Scientist: The target is a DUF4258 domain-containing protein from Actinomycetes, possibly just one domain of it: MWHHLCYGFEVKIVRTTHFQQEQAADEITESEIALAWMRPELERESQDHPGAVVRTATVPDGSRVTVVGRSSSETLIFITTWRH

The starting binder is a nanobody, numbered sequentially along its chain: EVQLVESGGGLVQPGGSLRLSCAASGRSVSVAVVGWFRQAPGQEREFVALIIPSGGTPDYSDSAKGRFTISRDNAKNTVYLQMNSLKPEDTGVYFCAAWLYDGELSLYWGQGTQVTVSS

Predicted starting complex, target first:
């Protein structure tokens, strides 16, 4: 049993300045980002950002939200987001 | 400091039931997006169920719909996963995860609880 696999852990989320600007512009809530990242309906590799994935989900108001993020170690970097 | 502790896993026969608990400390789960995920050996972690703040309708994976129920007890700061009609393919380590914002955004994971469905 590996030492840190027996413990809970935190994944720190880093939102780039661009992500924060797009989140604000499209009025995307924290819950909507979480839904898109945690239970995506569509997932694919990003063509524009090597090592990143594109995740899309329908959120409670019926709109669709996309989040682009890159996971490394214990950090999740959110690069961009938009509402469809 | 936020901690999530899963419990309630075990060995059950096919068709059986288990209730998993995710007890949180350090921060209230009433304002969190909380999900259950599972991982079988040699496979990627997969989504099972998710509940959002303020009483939104829970979401379920296709494999969980109709059999599993996620719920939140804010007084106990605990999220539950009621699992009914269990199948061998439900076997795995079940993790809860909480998405919390308090000036900084973080995703917290528990250590997991083992569920084994076997004859």
């Amino acid at each position: 049993m590996w030492h840190h696999l027996c413990y809970g852990f935190e994944v720190k989320i880093v939102r780039t300045t661009h992500f924060q600007q797009e989140q604000a512009a499209d009025e995307i809530t924290e819950s909507e980002i979480a839904l898109a990242w945690m239970r995506p309906e569509l997932e694919r590799e990003s063509q524009d950002h090597p090592g990143a994935v594109v995740r899309t989900a329908t959120v409670p108001d019926g709109s669709r939200v996309t989040v682009v993020g890159r996971s490394s170690s214990e950090t999740l970097i959110f690069i961009t987001t938009w509402r469809h | 400091e936020v901690q999530l502790v899963e419990s309630g896993g075990g060995l059950v026969q096919p068709g059986g039931s288990l209730r998993l608990s995710c007890a949180a400390s350090g921060r209230s789960v009433s304002v969190a997006v909380v999900g259950w995920f599972r991982q079988a050996p040699g496979q990627e972690r997969e989504f099972v169920a998710l509940i959002i703040p303020s009483g939104g309708t829970p979401d379920y994976s296709d494999s969980a719909k109709g059999r599993f129920t996620i719920s939140r007890d804010n007084a106990k700061n605990t999220v539950y996963l009621q699992m009914n009609s269990l199948k061998p393919e439900d076997t795995g380590v079940y993790f809860c995860a909480a998405w919390l914002y308090d000036g900084e955004l973080s995703l917290y994971w528990g250590q997991g609880t083992q569920v084994t469905v076997s004859s």

How does it sit?

Colleague: All structures and outcomes here are predictions, with no measurements behind them. The binder's CDR3 and following framework run along a target strand, with backbone hydrogen bonds from Leu105, Leu107 and Trp109 to the target's Ile13, Val11 and Phe9. The binder's Ser106 and Tyr108 hydrogen-bond to target Glu10. Its Val33, Phe37, Leu50 and Trp99 cover a target helix around Ala34, Leu35 and Met38. This design is our first template, the best so far, against which replacements are judged.

Scientist: With leucine 50 to valine and aspartate 59 to serine, would the binder hold more strongly?

Colleague: No, it is predicted to weaken. In CDR2, Val50 keeps target Leu35 but trades Met38 for Arg39. Ser59 still touches Arg39 but cannot form aspartate's salt bridge. The lost charge pair may be the cost, though the replacements come together.

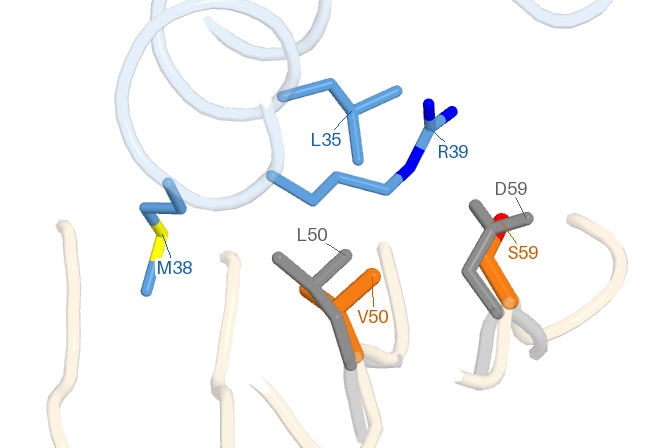
Leucine 50 to valine and aspartate 59 to serine near target Leu35, Met38 and Arg39, with old side chains gray, new ones orange and target residues blue. The close-ups each come from a single predicted structure, whose polar contacts are dashed; some don't hold up in repeat predictions, and the text doesn't count them.

Scientist: What's the likely effect of leucine 107 to histidine?

Colleague: Likely a large loss in binding. Leucine pairs with target Val11 and rests against Met38, while histidine leaves no reliable placement for the binder. A polar ring probably suits this greasy spot poorly.

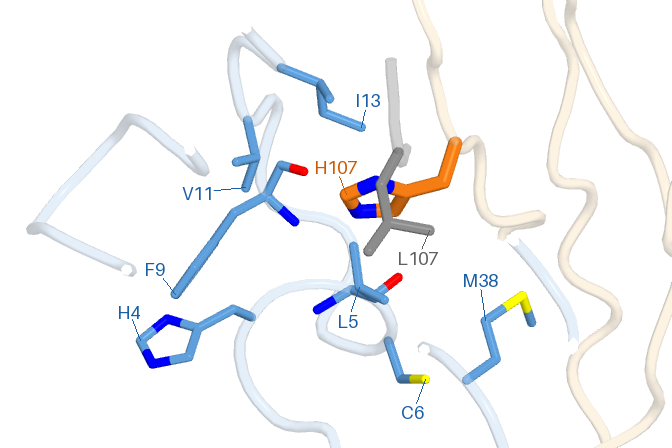
Leucine 107 to histidine, with target residues including Phe9, Val11, Ile13 and Met38.

Scientist: Does leucine 50 to alanine damage the interface?

Colleague: No, binding likely holds. Alanine gives up target Met38 and only grazes Leu35, so leucine's bulk seems dispensable. That points toward position 59 in the earlier pair, without proving it. The template stays.

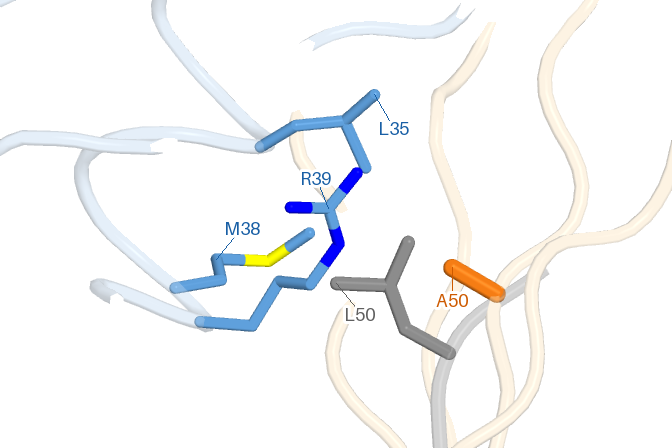
Leucine 50 to alanine, beside target Leu35, Met38 and Arg39.

Scientist: Evaluate tryptophan 99 to valine: better, worse or equivalent?

Colleague: A better binder, by prediction, and the new template. Tryptophan reaches target Ile13, Ile33, Ala34, Trp37, Met38 and Phe78, whereas valine keeps only Ala34 and Met38. Elsewhere, the binder's Val33 gains Met38, Leu107 settles against Val11, and Tyr60 makes a backbone hydrogen bond to Arg39, though Ile52 loses Leu35 and Tyr108 its bond to Glu10. Perhaps tryptophan is too bulky for its neighbours to seat well.

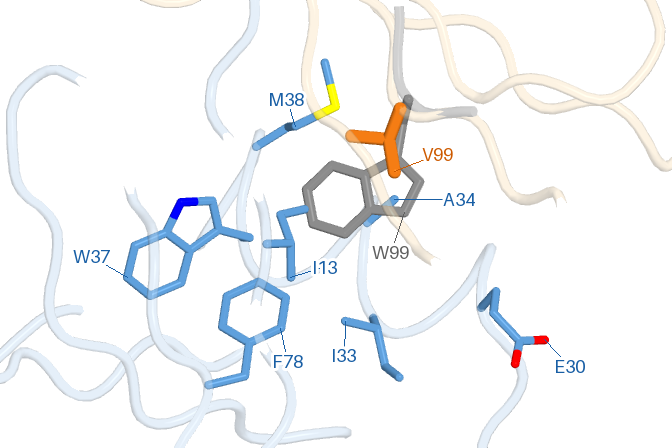
Tryptophan 99 to valine, among target residues including Ile13, Ala34, Trp37, Met38 and Phe78.

Scientist: Gain, loss or no change from leucine 107 to isoleucine?

Colleague: A predicted loss. The backbone bond to target Val11 survives, but the side chain moves from Val11 to Ile13 and Met38. The binder's Tyr108 regains Glu10 and Trp109 reaches Met38, while the new Val33 and Tyr60 contacts vanish and Leu105 loses Arg15. Branching near the backbone may shift the fit unfavorably in this template.

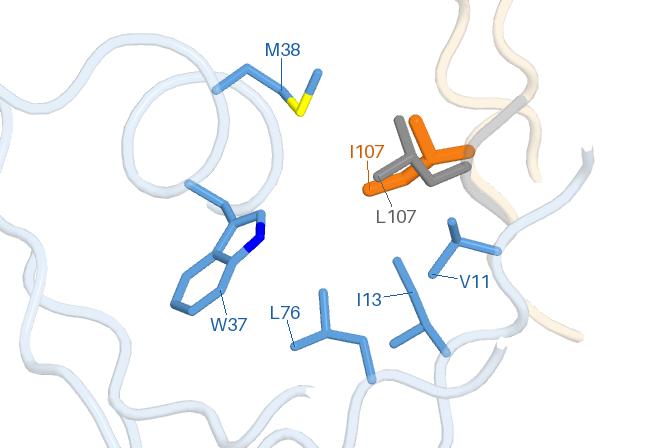
Leucine 107 to isoleucine, with target Val11, Ile13, Trp37, Met38 and Leu76.

Scientist: Tell me plainly whether isoleucine 52 to tyrosine, proline 53 to leucine and valine 99 to phenylalanine help or harm.

Colleague: Together they are expected to harm binding. Tyr52 meets target Ser31 and Pro60, where isoleucine only brushes Pro60. Leu53 loses proline's faint touch on Ser31, and Phe99 adds Ile13 and Phe78. These mostly richer contacts don't explain the loss, and no single replacement can be blamed.

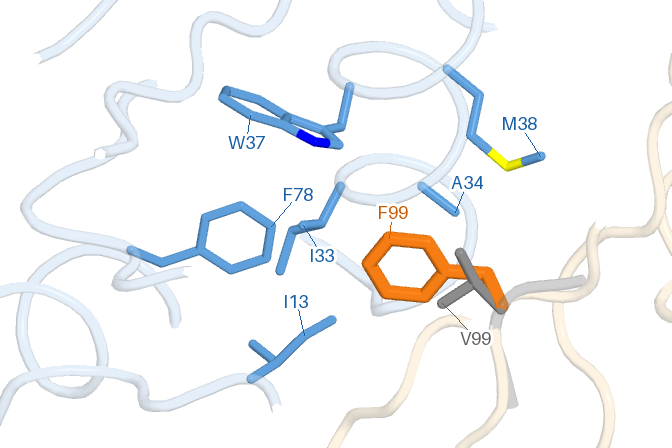
Valine 99 to phenylalanine, with target Ile13, Ile33, Ala34, Trp37, Met38 and Phe78.

Scientist: Would glycine 35 to leucine strengthen binding?

Colleague: No, it is predicted to weaken sharply. This CDR1 glycine lies just within reach of target Met38, and with leucine the complex becomes uncertain. There is probably no room for a large side chain.

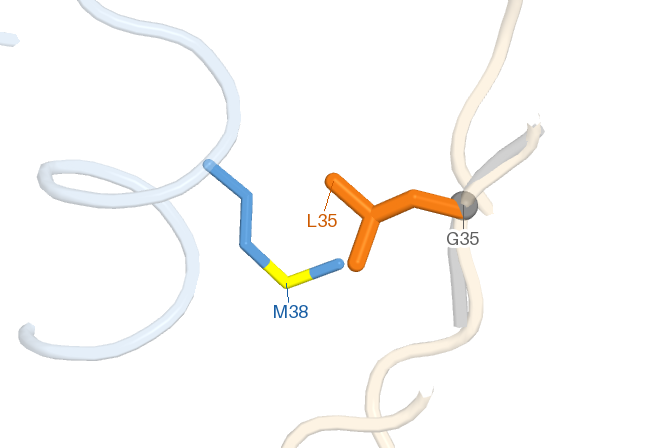
Glycine 35 to leucine near target Met38, with the variant laid onto the template's pose.

Scientist: What should we expect from proline 53 to methionine with tyrosine 101 to glutamate?

Colleague: Likely a large loss. In the template, Pro53 skims target Ser31 and Tyr101 lies against Glu30. The variant has no dependable binding arrangement. Glutamate could be repelled by Glu30, or losing proline could loosen CDR2, but this pair cannot settle that.

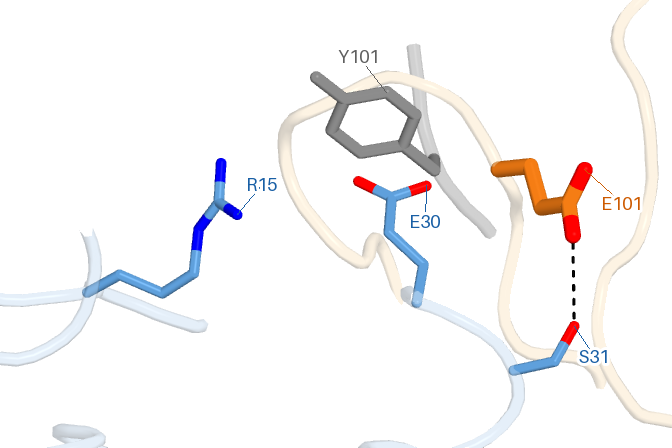
Tyrosine 101 to glutamate, with target Arg15, Glu30 and Ser31.

Scientist: Can you tell me whether aspartate 59 to glutamine with leucine 105 to isoleucine damages the interface?

Colleague: Yes, binding likely suffers badly, and the binder's position becomes unclear. Neutral glutamine cannot keep the salt bridge to target Arg39, and isoleucine reshapes a side chain that fits against Ile13, Arg15 and Glu30. Either could be responsible.

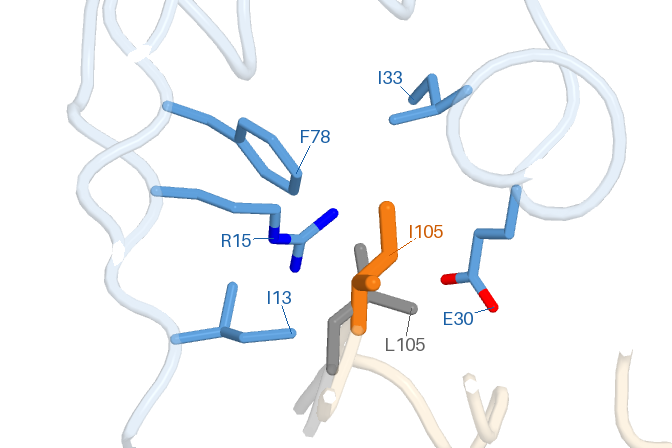
Leucine 105 to isoleucine, with target Ile13, Arg15, Glu30, Ile33 and Phe78.

Scientist: How do you rate tyrosine 101 to tryptophan with serine 106 to glycine?

Colleague: A far worse binder, as modelled. Trp101 keeps tyrosine's contact with target Glu30, but Gly106 loses the hydrogen bond to Glu10 and only grazes Val11 and Ile13. The binder's Leu105 and Leu107 also lose contacts. Flexible glycine may loosen the paired strand, although tryptophan could contribute.

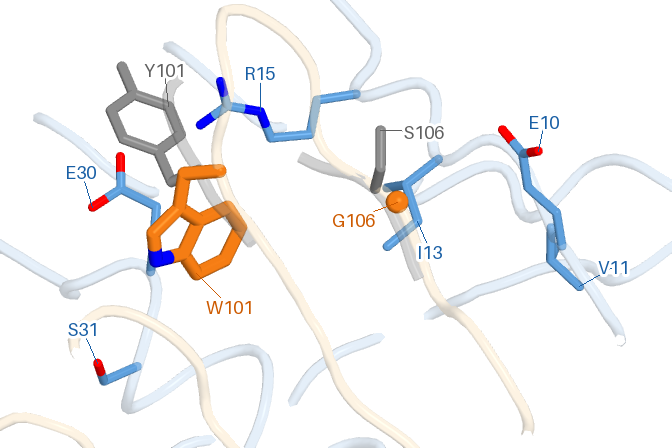
Tyrosine 101 to tryptophan and serine 106 to glycine, with target residues including Glu10, Val11, Ile13 and Glu30.

Scientist: Gain, loss or no change from serine 106 to lysine?

Colleague: A computed loss. Despite its opposite charge, lysine hardly reaches target Glu10 and drops serine's hydrogen bond, while the binder's Leu105 loses Arg15. A short hydroxyl seems to fit better than a long charged chain.

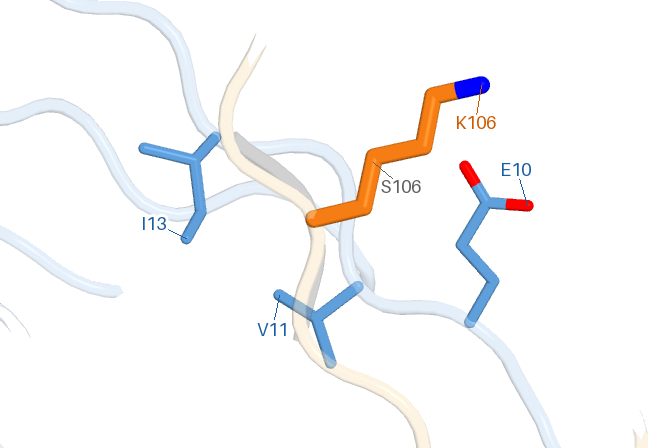
Serine 106 to lysine, with target Glu10, Val11 and Ile13.

Scientist: Does serine 106 to aspartate help or harm?

Colleague: It is predicted to harm greatly, leaving no trustworthy complex. Aspartate replaces a hydrogen-bond donor with a negative charge beside target Glu10, so repulsion plausibly adds to the lost bond.

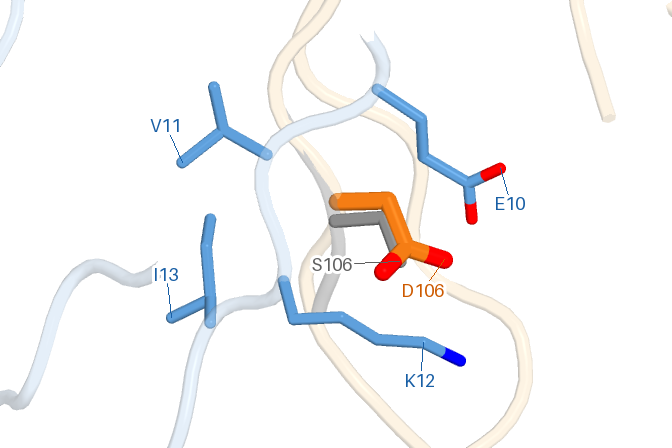
Serine 106 to aspartate, with target Glu10, Val11, Lys12 and Ile13.

Scientist: If the binder carried valine 33 to leucine, valine 99 to glycine and glycine 103 to alanine, would binding strengthen?

Colleague: No, it is expected to weaken greatly, and the binder sits differently. Leu33 keeps target Met38 but swaps Ser31 and Ala34 for Ile13. Gly99 loses Ala34 and scarcely meets Met38, and Ala103 loses glycine's slight contact with Arg15. Emptying position 99 may remove support for the helix, but that replacement isn't isolated.

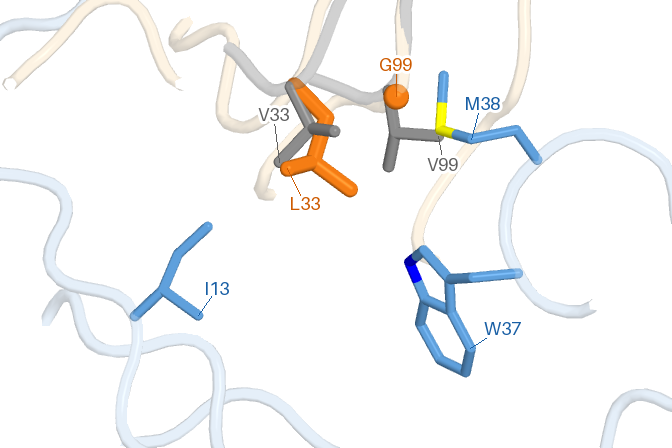
Valine 33 to leucine and valine 99 to glycine near target Ile13, Trp37 and Met38, with the old binder laid onto the new pose.

Scientist: What's the likely effect of alanine 32 to tyrosine with tyrosine 101 to glutamate?

Colleague: Likely a gain, and this becomes the template. Where alanine makes no lasting contact, Tyr32 lies against target Glu30 and Ser31, with a backbone hydrogen bond to Ser31. Glu101 trades tyrosine's packing for a salt bridge to Arg15, though it sits near the like-charged Glu30. The binder's Tyr108 also regains Glu10. Glu101 appeared in an earlier losing pair, so its partner seems to matter; perhaps Tyr32 takes over covering Glu30.

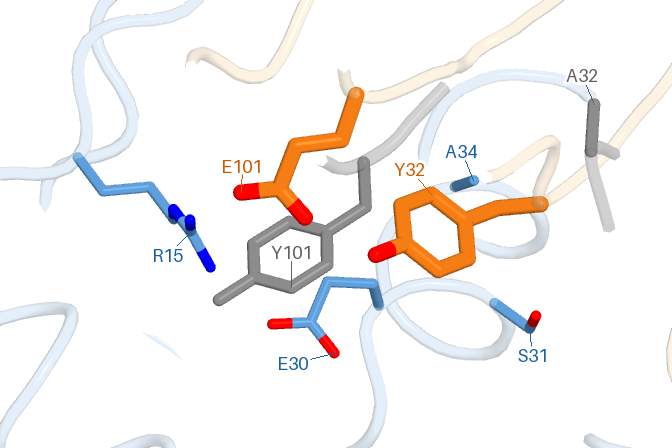
Alanine 32 to tyrosine and tyrosine 101 to glutamate, with target Arg15, Glu30, Ser31 and Ala34.

Scientist: Would leucine 50 to phenylalanine, serine 106 to glutamine and leucine 107 to asparagine damage the interface?

Colleague: Yes, binding likely suffers severely, with no credible placement left. The original residues meet target Leu35, Glu10 and Met38 respectively. Losing the hydroxyl at 106 and making 107 polar both echo earlier losses, while phenylalanine's share is unknown.

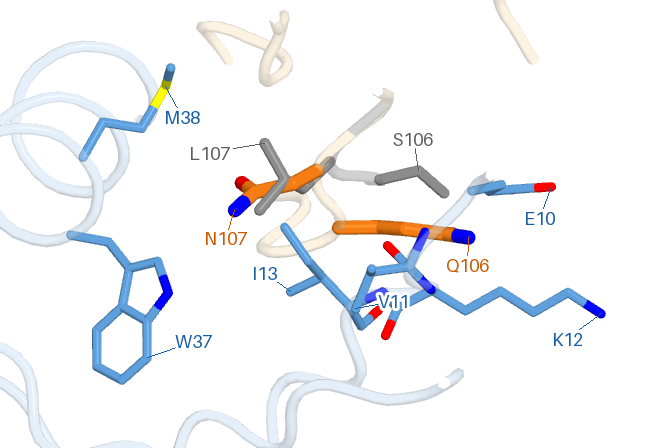
Leucine 107 to asparagine and serine 106 to glutamine near target residues including Glu10, Val11 and Met38, with the variant laid onto the template's pose.

Scientist: Evaluate proline 53 to methionine, valine 99 to phenylalanine and leucine 107 to isoleucine.

Colleague: A better binder in the prediction, and the new template. Met53, like proline here, has no steady target contact. Phe99 extends beyond Ala34 and Met38 to Ile13, Ile33 and Phe78. Ile107 keeps its backbone bond to Val11 and turns from Met38 to Ile13. The binder's Tyr32 loses Ser31, while Val33 regains it and Leu105 regains Glu30. Each replacement appeared in a losing design before, so context matters. Phe99 and Ile107 may fit well together, but none earns the credit alone.

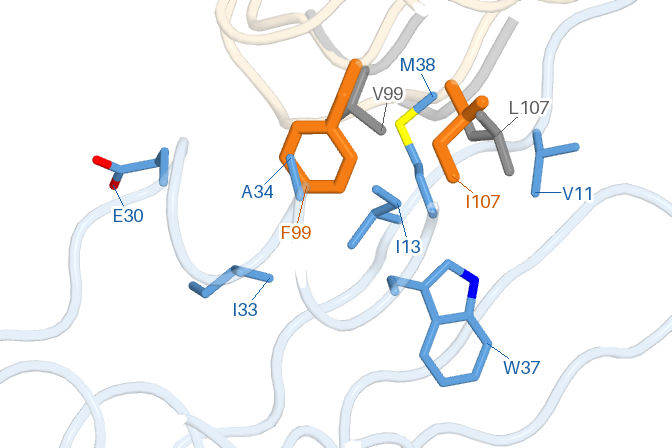
Valine 99 to phenylalanine and leucine 107 to isoleucine, with target residues including Val11, Ile13, Ile33, Ala34 and Met38.

Scientist: Which design is best overall?

Colleague: That last one, carrying Tyr32, Met53, Phe99, Glu101 and Ile107. It is predicted to bind far better than the start, with a confidently modelled interface. Its sequence is: EVQLVESGGGLVQPGGSLRLSCAASGRSVSVYVVGWFRQAPGQEREFVALIIMSGGTPDYSDSAKGRFTISRDNAKNTVYLQMNSLKPEDTGVYFCAAFLEDGELSIYWGQGTQVTVSS

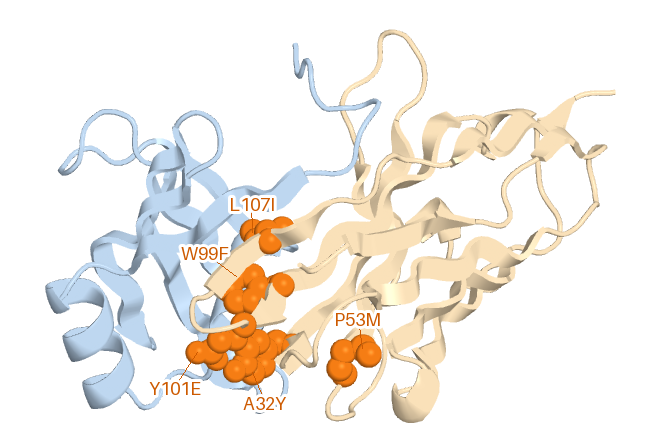
The whole final complex, with the target pale blue, the binder pale orange and side chains that differ from the start as orange spheres.

Scientist: So what does this target want from a binder?

Colleague: The predictions favor backbone pairing with the target's Phe9, Val11 and Ile13, with leucine kept at binder position 105, serine at 106 facing Glu10, and leucine or isoleucine at 107, depending on its neighbours. Position 99 suits a hydrophobic side chain smaller than tryptophan against Ala34 and Met38: valine, or phenylalanine in the final combination. Around the edge, they favor Asp59 opposite target Arg39, and Tyr32 together with Glu101 near Glu30 and Arg15. Position 50 tolerates trimming to alanine. They argue against bulk at 35, polar residues at 107, and charge or loss of the hydroxyl at 106.